The target is V-type proton ATPase subunit F from Vanderwaltozyma polyspora.

Target sequence: MSVDKRTLIAVIGDEDTTTGLLLAGIGQITKETNEKNFFIYEDGKTTKEQILNNFINYTQERQDIAILLINQHIAEKIRSDIDNYTNAFPAILEIPSKDHPYDPEKDSVLKRVRRLFGE

Starting minibinder: NDDDVEFTPEEIEELVSMRDKYLDDLVEKLKEKGEKEGLSKKELEKIAIEGFEKIQENFFNAIINKASKKKALKAFKQ

Backbone model:
Amino acid sequence: MSVDKRTLIAVIGDEDTTTGLLLAGIGQITKETNEKNFFIYEDGKTTKEQILNNFINYTQERQDIAILLINQHIAEKIRSDIDNYTNAFPAILEIPSKDHPYDPEKDSVLKRVRRLFGE
Amino acid sequence: NDDDVEFTPEEIEELVSMRDKYLDDLVEKLKEKGEKEGLSKKELEKIAIEGFEKIQENFFNAIINKASKKKALKAFKQ
Repeated sequence: MSVDKRTLIAVIGDEDTTTGLLLAGIGQITKETNEKNFFIYEDGKTTKEQILNNFINYTQERQDIAILLINQHIAEKIRSDIDNYTNAFPAILEIPSKDHPYDPEKDSVLKRVRRLFGE
Repeated sequence: NDDDVEFTPEEIEELVSMRDKYLDDLVEKLKEKGEKEGLSKKELEKIAIEGFEKIQENFFNAIINKASKKKALKAFKQ
């Protein structure tokens, strides 16, 4: 699918990360549909299934998302699904949170890069 | 909604294509250093990890900077 219909950035993140992104104007509510372009992960409450369902919604069901920002520590809970994600759009960007620094070795895109330079 | 930032398709294409180009450049660099300069697997891995992390950081910063600039301009016009 072309990028010409993908104008939105979605977020799957903890409260601090998501709030910061919302303040920057990212992850708002699409007013025509009243759909949230963010999902807040709550430690001890959010299930793997909820994370996956939101991931599938933003990457497969929604056709207007161009980029998905996801905290890496949350991405780890659905790592196999992200590793198997092959679509060009939306682009998946794993990001750090306040308490969970970014580890490039875990990033699904780096794994893909490693395969490419190994031929 | 008045605080919403929406990117144009051109802005999205610019952001994503720039990141993709840097990723392609990194892969080409790794192939050259492995094939022509004979760097070890350990040396290639270090270049890959460090280069990739910088590309991702730059991509994130570009997204935030563009969103913040659009938001600031919108506030000025109000």

Nothing here is measured: all structures and effects on binding are a model's predictions.

## Mutant 1

Q: Is the variant with Asp20→Glu, Glu45→Asn and Glu53→Met a stronger binder than the starting design?

A: No, it is predicted to bind about as well. Glu20 gains a salt bridge to target Arg112. Asn45 avoids repulsion from target Glu105 but trades a salt bridge with Arg114 for a hydrogen bond, and Met53 keeps the packing against target Tyr102 and Pro104. The starting design remains the incumbent, the best so far.

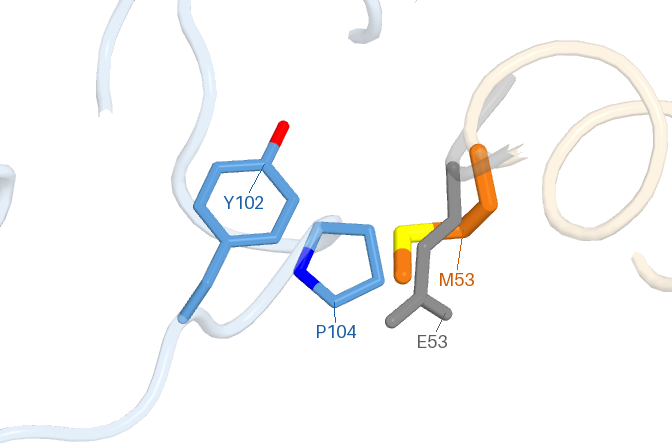
Glu53→Met beside target Tyr102 and Pro104, with the old side chain gray, the new one orange and target residues blue. In every panel, a dashed line is a polar contact in that particular model; the text follows the consensus of the predictions, so the two can differ.

## Mutant 2

Q: Is the mutant with Glu45→Asn, Phe52→Val and Ile64→Val going to bind the target worse?

A: No, it is predicted to bind better, and becomes the incumbent. In the binder's second helix, Val52 keeps target Leu110 and exchanges Asp107 and Val109 for Val113. Binder Gln56 gains a hydrogen bond to that Asp107, perhaps because removing the ring makes room. Asn45 hydrogen-bonds to target Arg114, and Val64 stays peripheral. No mutation can be credited alone.

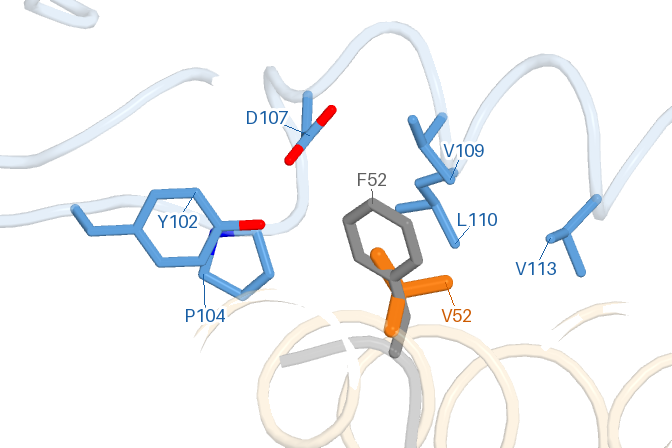
Phe52→Val among target Asp107, Val109, Leu110 and Val113.

## Mutant 3

Q: What happens to affinity when Asp4→Asn, Ile12→Gln, Ala48→Phe and Gln56→Ala enter the binder?

A: Predicted affinity falls sharply. The model cannot place this mutant reliably, so only the old contacts offer clues. Ile12 lies against target Val3 and Ala66, and Gln56 hydrogen-bonds to target Asp107. Both interactions may be lost, while Phe48 may crowd the target helix.

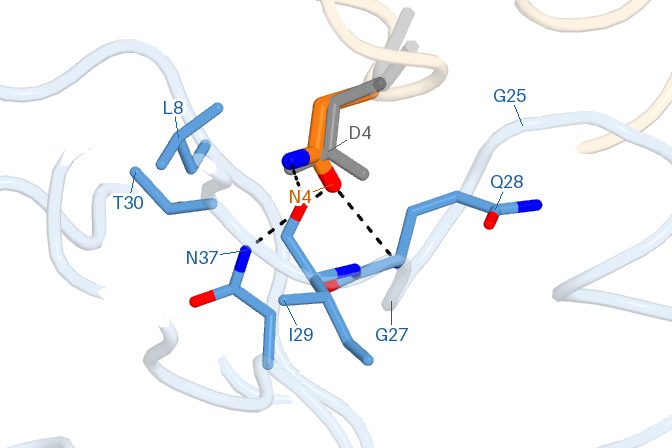
Asp4→Asn with target Gly25, Gly27 and Gln28.

## Mutant 4

Q: Are Asp3→His, Ile12→Gln, Ala48→Ile and Val52→Trp tolerated without loss of affinity?

A: No, much of the predicted affinity is lost, and again no dependable complex emerges. In the incumbent, Asp3 pairs with target Lys31, and Val52 fits against target Leu110 and Val113, where tryptophan may be too large. Mutant 3 shares the polar residue at 12 and added bulk at 48, making both suspects.

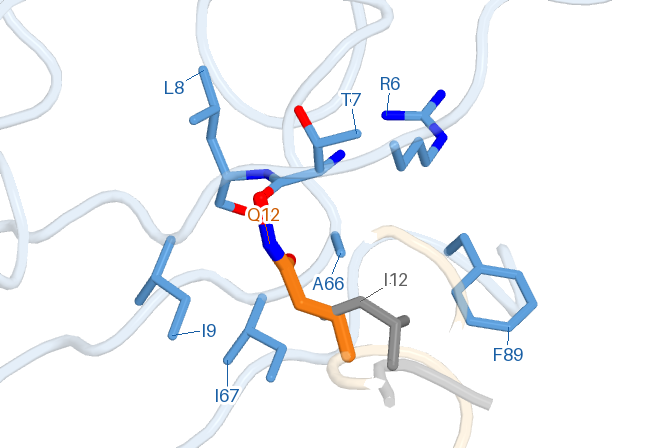
Ile12→Gln with target Ala66, Ile67 and Phe89.

## Mutant 5

Q: Do Val5→Asp, Ala48→Ser and Gln56→Phe make a stronger binder?

A: No, it is predicted to be far weaker. Phe56 touches target Leu93, Ile95, Pro96 and Tyr102 but cannot hydrogen-bond to Asp107. Asp5 loosens from target Gly25, and Ser48 puts a hydroxyl near the target's nonpolar Leu110 and Val113. The new aromatic packing apparently fails to compensate.

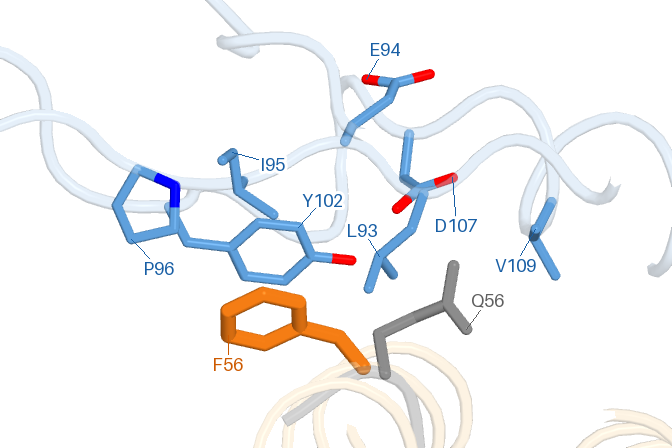
Gln56→Phe among target Leu93, Ile95, Tyr102 and Asp107.

## Mutant 6

Q: Is binding going to be worse with Val5→Asp, Leu44→Val and Asn45→Glu?

A: No, modelled binding is about equal, and the incumbent stays. Asp5 lets go of target Gly25, Val44 still reaches target Phe117, and Glu45 restores the salt bridge with target Arg114. Since Asp5 is tolerated here, the loss in mutant 5 more likely involves position 48 or 56.

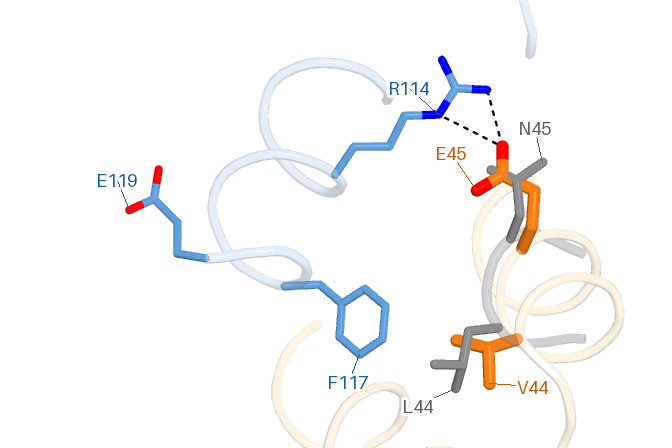
Asn45→Glu and Leu44→Val near target Arg114, Phe117 and Glu119.

## Mutant 7

Q: How does affinity respond to Leu23→Ala and Gly51→Ala?

A: Computed affinity falls steeply. Leu23, in the binder's first helix, rests on target Val109, whereas Ala23 contacts target Arg112 instead. Position 51 has no lasting target contact either way. Lost hydrophobic packing is a plausible cause, though the added methyl at 51 could also disturb the binder's own fold.

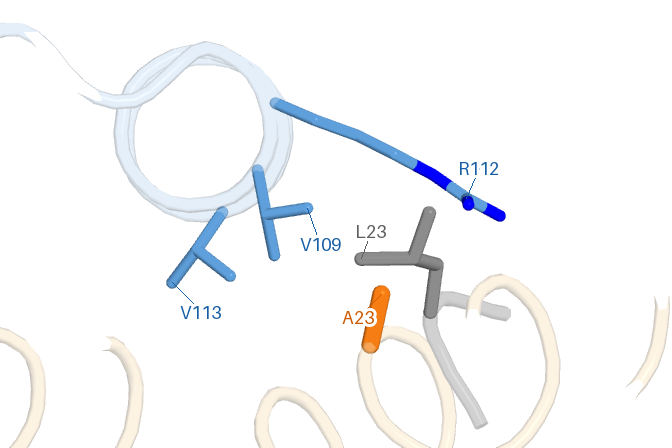
Leu23→Ala opposite target Val109, Arg112 and Val113.

## Mutant 8

Q: Can the binder take Asp2→Lys, Lys31→Ile, Ile49→Asn and Ala67→Leu without losing affinity?

A: No, predicted affinity drops. Asn49 gains hydrogen bonds to target Glu105 and Arg114 but gives up packing with Leu110; such bonds may not repay the cost of shedding water. Ile31 and Leu67 retain target Phe117 and Ile26 respectively, and Lys2 finds no regular partner. The cause is not isolated.

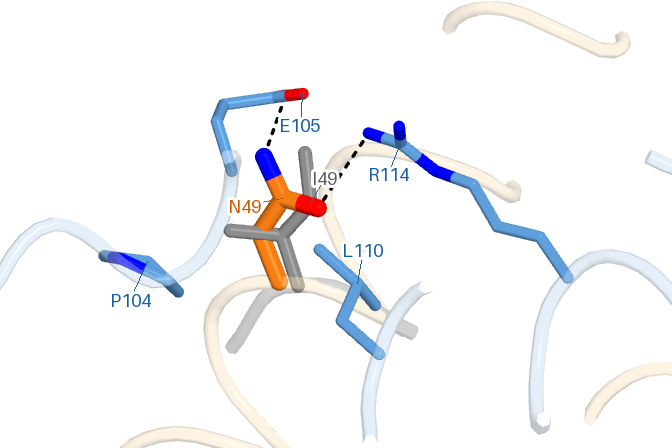
Ile49→Asn among target Pro104, Glu105, Leu110 and Arg114.

## Mutant 9

Q: Is the mutant with Asn1→His and Asn45→Asp a stronger binder?

A: No, it is expected to bind about as well, and is not kept. His1 settles against target Lys31, and Asp45 turns the hydrogen bond with target Arg114 into a salt bridge. Water may compete well enough for these groups to cancel any benefit.

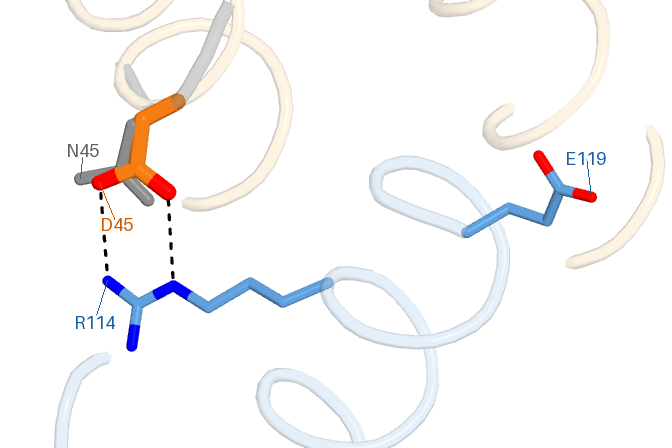
Asn45→Asp near target Arg114 and Glu119.

## Mutant 10

Q: Are Asp2→Glu, Asp4→Val and Leu30→Tyr going to weaken binding?

A: No, predicted binding is about the same, so the incumbent stands. Val4 leans on target Gln28, while Glu2 approaches the like charge of target Glu32. Tyr30 meets target Phe117 as leucine does, suggesting that either large side chain serves.

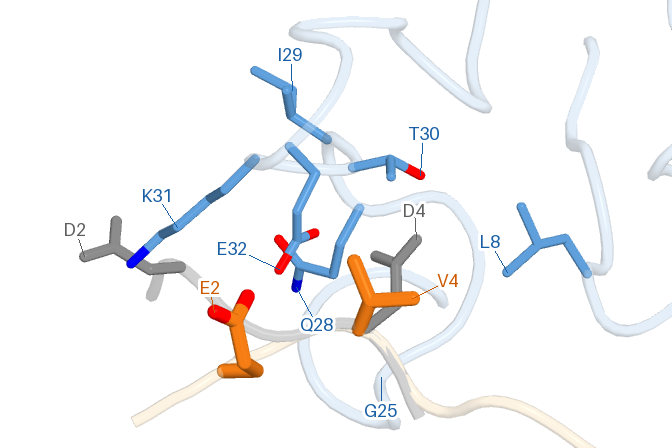
Asp4→Val and Asp2→Glu near target Gln28, Lys31 and Glu32.

## Mutant 11

Q: What happens to affinity when the binder receives Asp3→Asn, Pro9→Gln, Lys31→Met and Asn45→Tyr?

A: Modelled affinity holds steady, leaving the incumbent in place. Asn3 loses the salt bridge to target Lys31, and Met31 only grazes target Phe117. Meanwhile Gln9 hydrogen-bonds to the backbone of target Arg6, and Tyr45 lies across target Glu105, Leu110 and Arg114. Gains and losses may cancel.

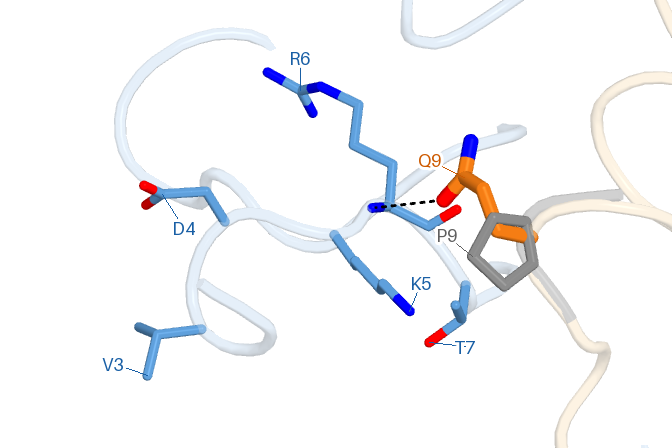
Pro9→Gln beside target Asp4, Arg6 and Thr7.

## Mutant 12

Q: Are Val5→Ser, Lys31→Val, Lys41→Tyr and Glu53→Tyr tolerated in the binder?

A: Yes, with predicted affinity unchanged, and none is adopted. Ser5 leaves target Gly25 to hydrogen-bond with Thr7. Val31 draws back from target Phe117 as Tyr41 reaches it, possibly an even trade. Tyr53 keeps the existing contacts with target Tyr102 and Pro104.

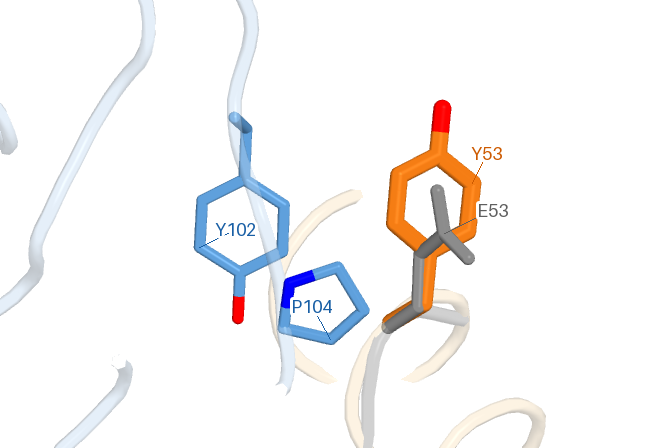
Glu53→Tyr beside target Tyr102 and Pro104.

## Mutant 13

Q: Do Asp20→Glu and Ser68→Val give a stronger binder?

A: Yes, slightly stronger by prediction, and this becomes the incumbent. One carbon longer than aspartate, Glu20 reaches target Arg112 for a salt bridge. Val68 makes nonpolar contact with target Ala24, which serine only brushes. Glu20 also appears in mutant 1 without net gain, so the benefit may depend on Val68 or the other differences.

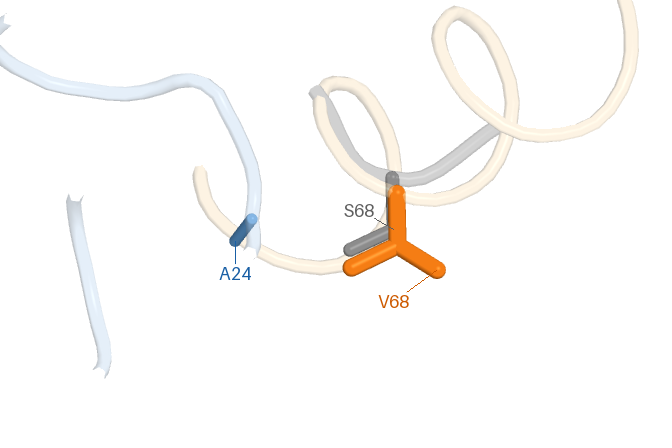
Ser68→Val next to target Ala24.

## Mutant 14

Q: Is the mutant with Asp4→Gly, Ile49→Ala, Glu53→Met and Lys69→Ala going to bind worse?

A: No, it is predicted to bind slightly better, and takes over as incumbent. Ala49 keeps target Pro104 but releases Glu105 and Leu110, Gly4 loosens from target Gln28, and Ala69 stays off the interface. These contacts do not explain the gain. Nonpolar Met53 may suit the rings of target Tyr102 and Pro104, although mutant 1 carries it without improving.

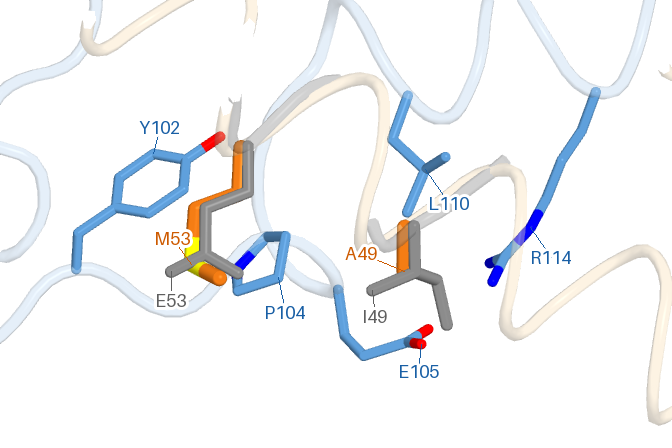
Ile49→Ala and Glu53→Met near target Tyr102, Pro104 and Leu110.

## Mutant 15

Q: What do Glu13→Met, Glu20→Gln, Asn45→Arg and Gln56→Asn do to affinity?

A: Computed affinity stays level, and the incumbent is retained. Gln20 forfeits the salt bridge to target Arg112 and Arg45 brings positive charge near target Arg114, perhaps offset by Met13 nestling against target Val3 and Phe89. Asn56 preserves the hydrogen bond to target Asp107 and adds one to Tyr102, suggesting that a shorter amide suffices.

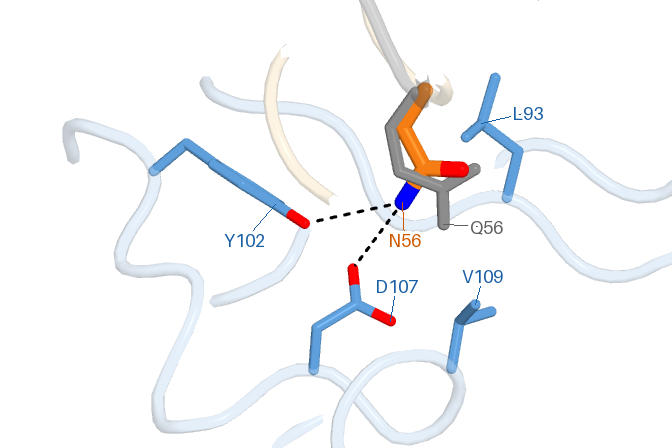
Gln56→Asn among target Leu93, Tyr102, Asp107 and Val109.

## Mutant 16

Q: Are Asp3→Asn, Pro9→Leu and Phe76→Leu tolerated without loss of affinity?

A: Yes, expected affinity is unchanged, as is the incumbent. Position 9 shifts from target Asp4 to Thr7, Asn3 merely skims the target, and position 76 makes no sustained contact. Binder Phe7 loses its backbone hydrogen bond to target Thr7, as in mutant 11, so this end seems able to rearrange cheaply.

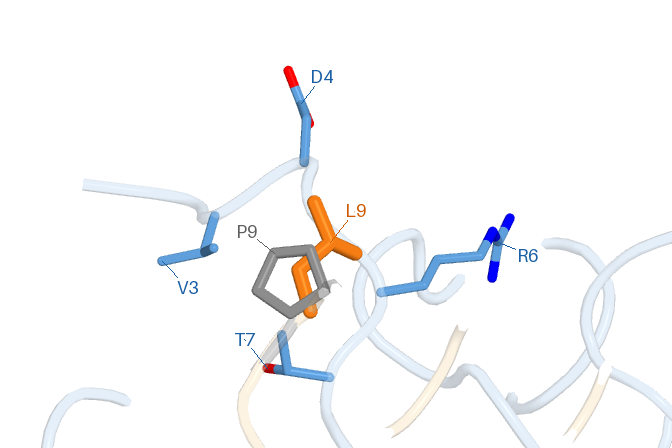
Pro9→Leu beside target Asp4 and Thr7.

## Mutant 17

Q: Is the mutant with Glu6→His and Asn45→Asp a stronger binder?

A: No, it binds about as well in the model, and is set aside. His6 keeps target Leu8 and hydrogen-bonds to Gln28. Asp45 forms a salt bridge and a backbone hydrogen bond with target Arg114. As in mutant 9, a charge pair here comes with no net gain.

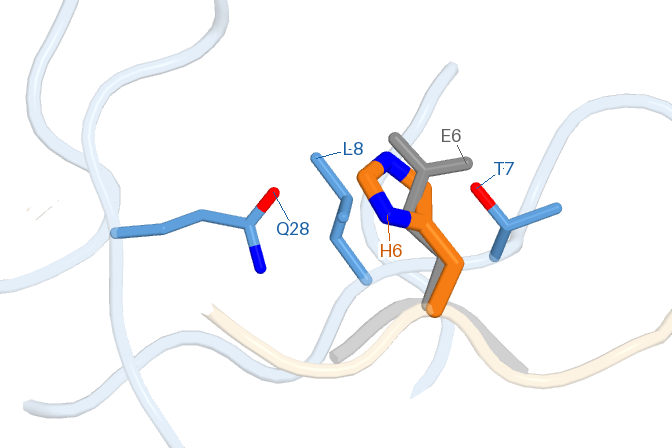
Glu6→His near target Thr7, Leu8 and Gln28.

## Mutant 18

Q: Is binding going to suffer with Phe7→His, Gln56→Val and Phe59→Met?

A: Yes, it is predicted to be worse. Val56 still touches target Leu93 but cannot hydrogen-bond to Asp107, a deficit shared with alanine and phenylalanine at this position. His7 keeps target Ile9, and Met59 keeps target Ile67 and Leu93, though each may cover these hydrophobic strand residues less well than phenylalanine.

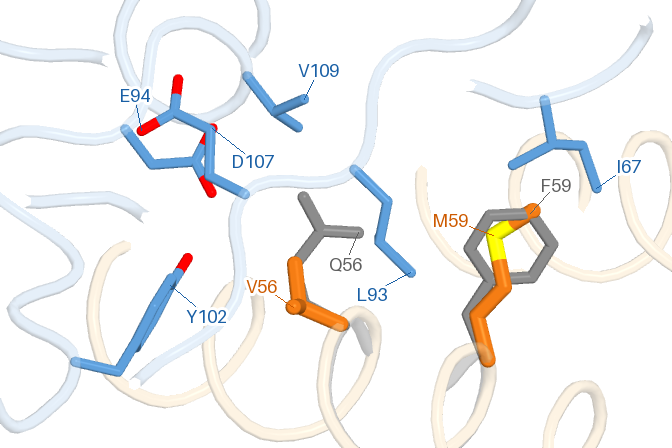
Gln56→Val and Phe59→Met near target Ile67, Leu93 and Asp107.

## Mutant 19

Q: What happens to affinity when Val5→Asp, Lys31→Val and Asn45→Glu are introduced into the binder?

A: Predicted affinity falls. Asp5 loses the backbone hydrogen bond to target Gly25, Glu45 hardly reaches target Arg114, and Val31 retains target Phe117. Binder Val16 and Phe59 also slip off target Ile67. Each mutation appears in a tolerated mutant of an earlier incumbent, so the cost probably depends on context.

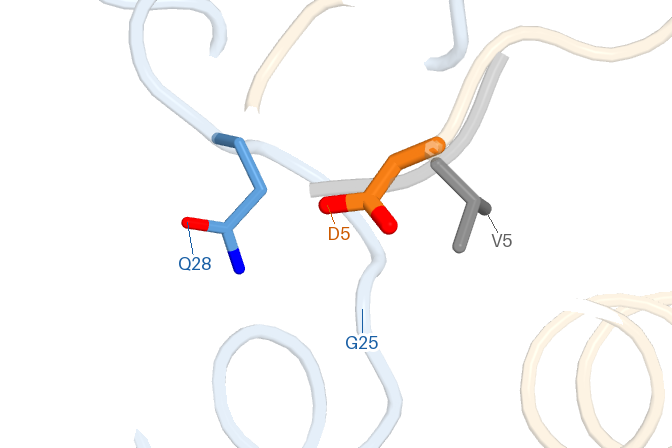
Val5→Asp beside target Gly25 and Gln28.

## What the target wants

The best design is mutant 14, which also carries the mutations of mutants 2 and 13 and is predicted to bind far better than the start.

Final sequence: NDDGVEFTPEEIEELVSMREKYLDDLVEKLKEKGEKEGLSKKELNKIAAEGVMKIQENFFNAIVNKAVAKKALKAFKQ

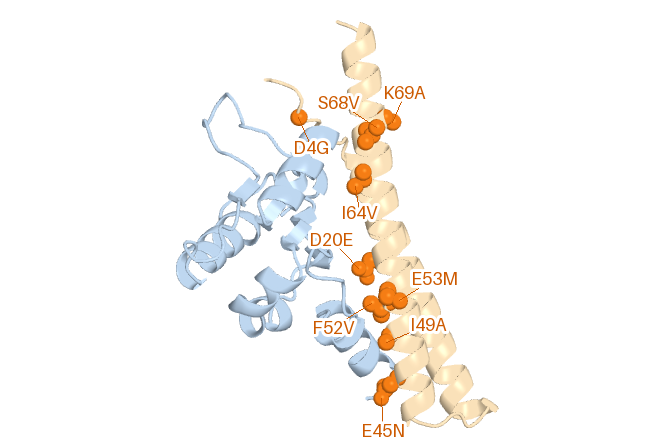
The final complex, with the target pale blue, the binder pale orange and side chains that differ from the start as orange spheres.

The predictions favor a broad hydrophobic face. Binder Phe7, Ile12, Val16, Phe59, Phe60 and Ile63 cover the region around target Ile9, Ile67 and Leu93. Binder Leu23, Val27, Leu30, Leu44 and Val52 follow the target helix from Val109 to Phe117. Modest size seems enough at binder positions 49 and 52, while Met53 and Val68 supply nonpolar contacts at the edges.

Among polar contacts, the best supported is an amide at binder position 56, glutamine or asparagine, that hydrogen-bonds to target Asp107. Binder Glu20 opposite target Arg112 may help a little. Position 45 accepts acidic, basic, amide and aromatic side chains, and the binder's first few residues are mostly permissive.

The predictions disfavor mutants that make binder Ile12 polar, shorten Leu23, replace Ala48, put tryptophan at 52 or remove the amide at 56. Each of these mutations comes with others, so its individual cost remains an inference.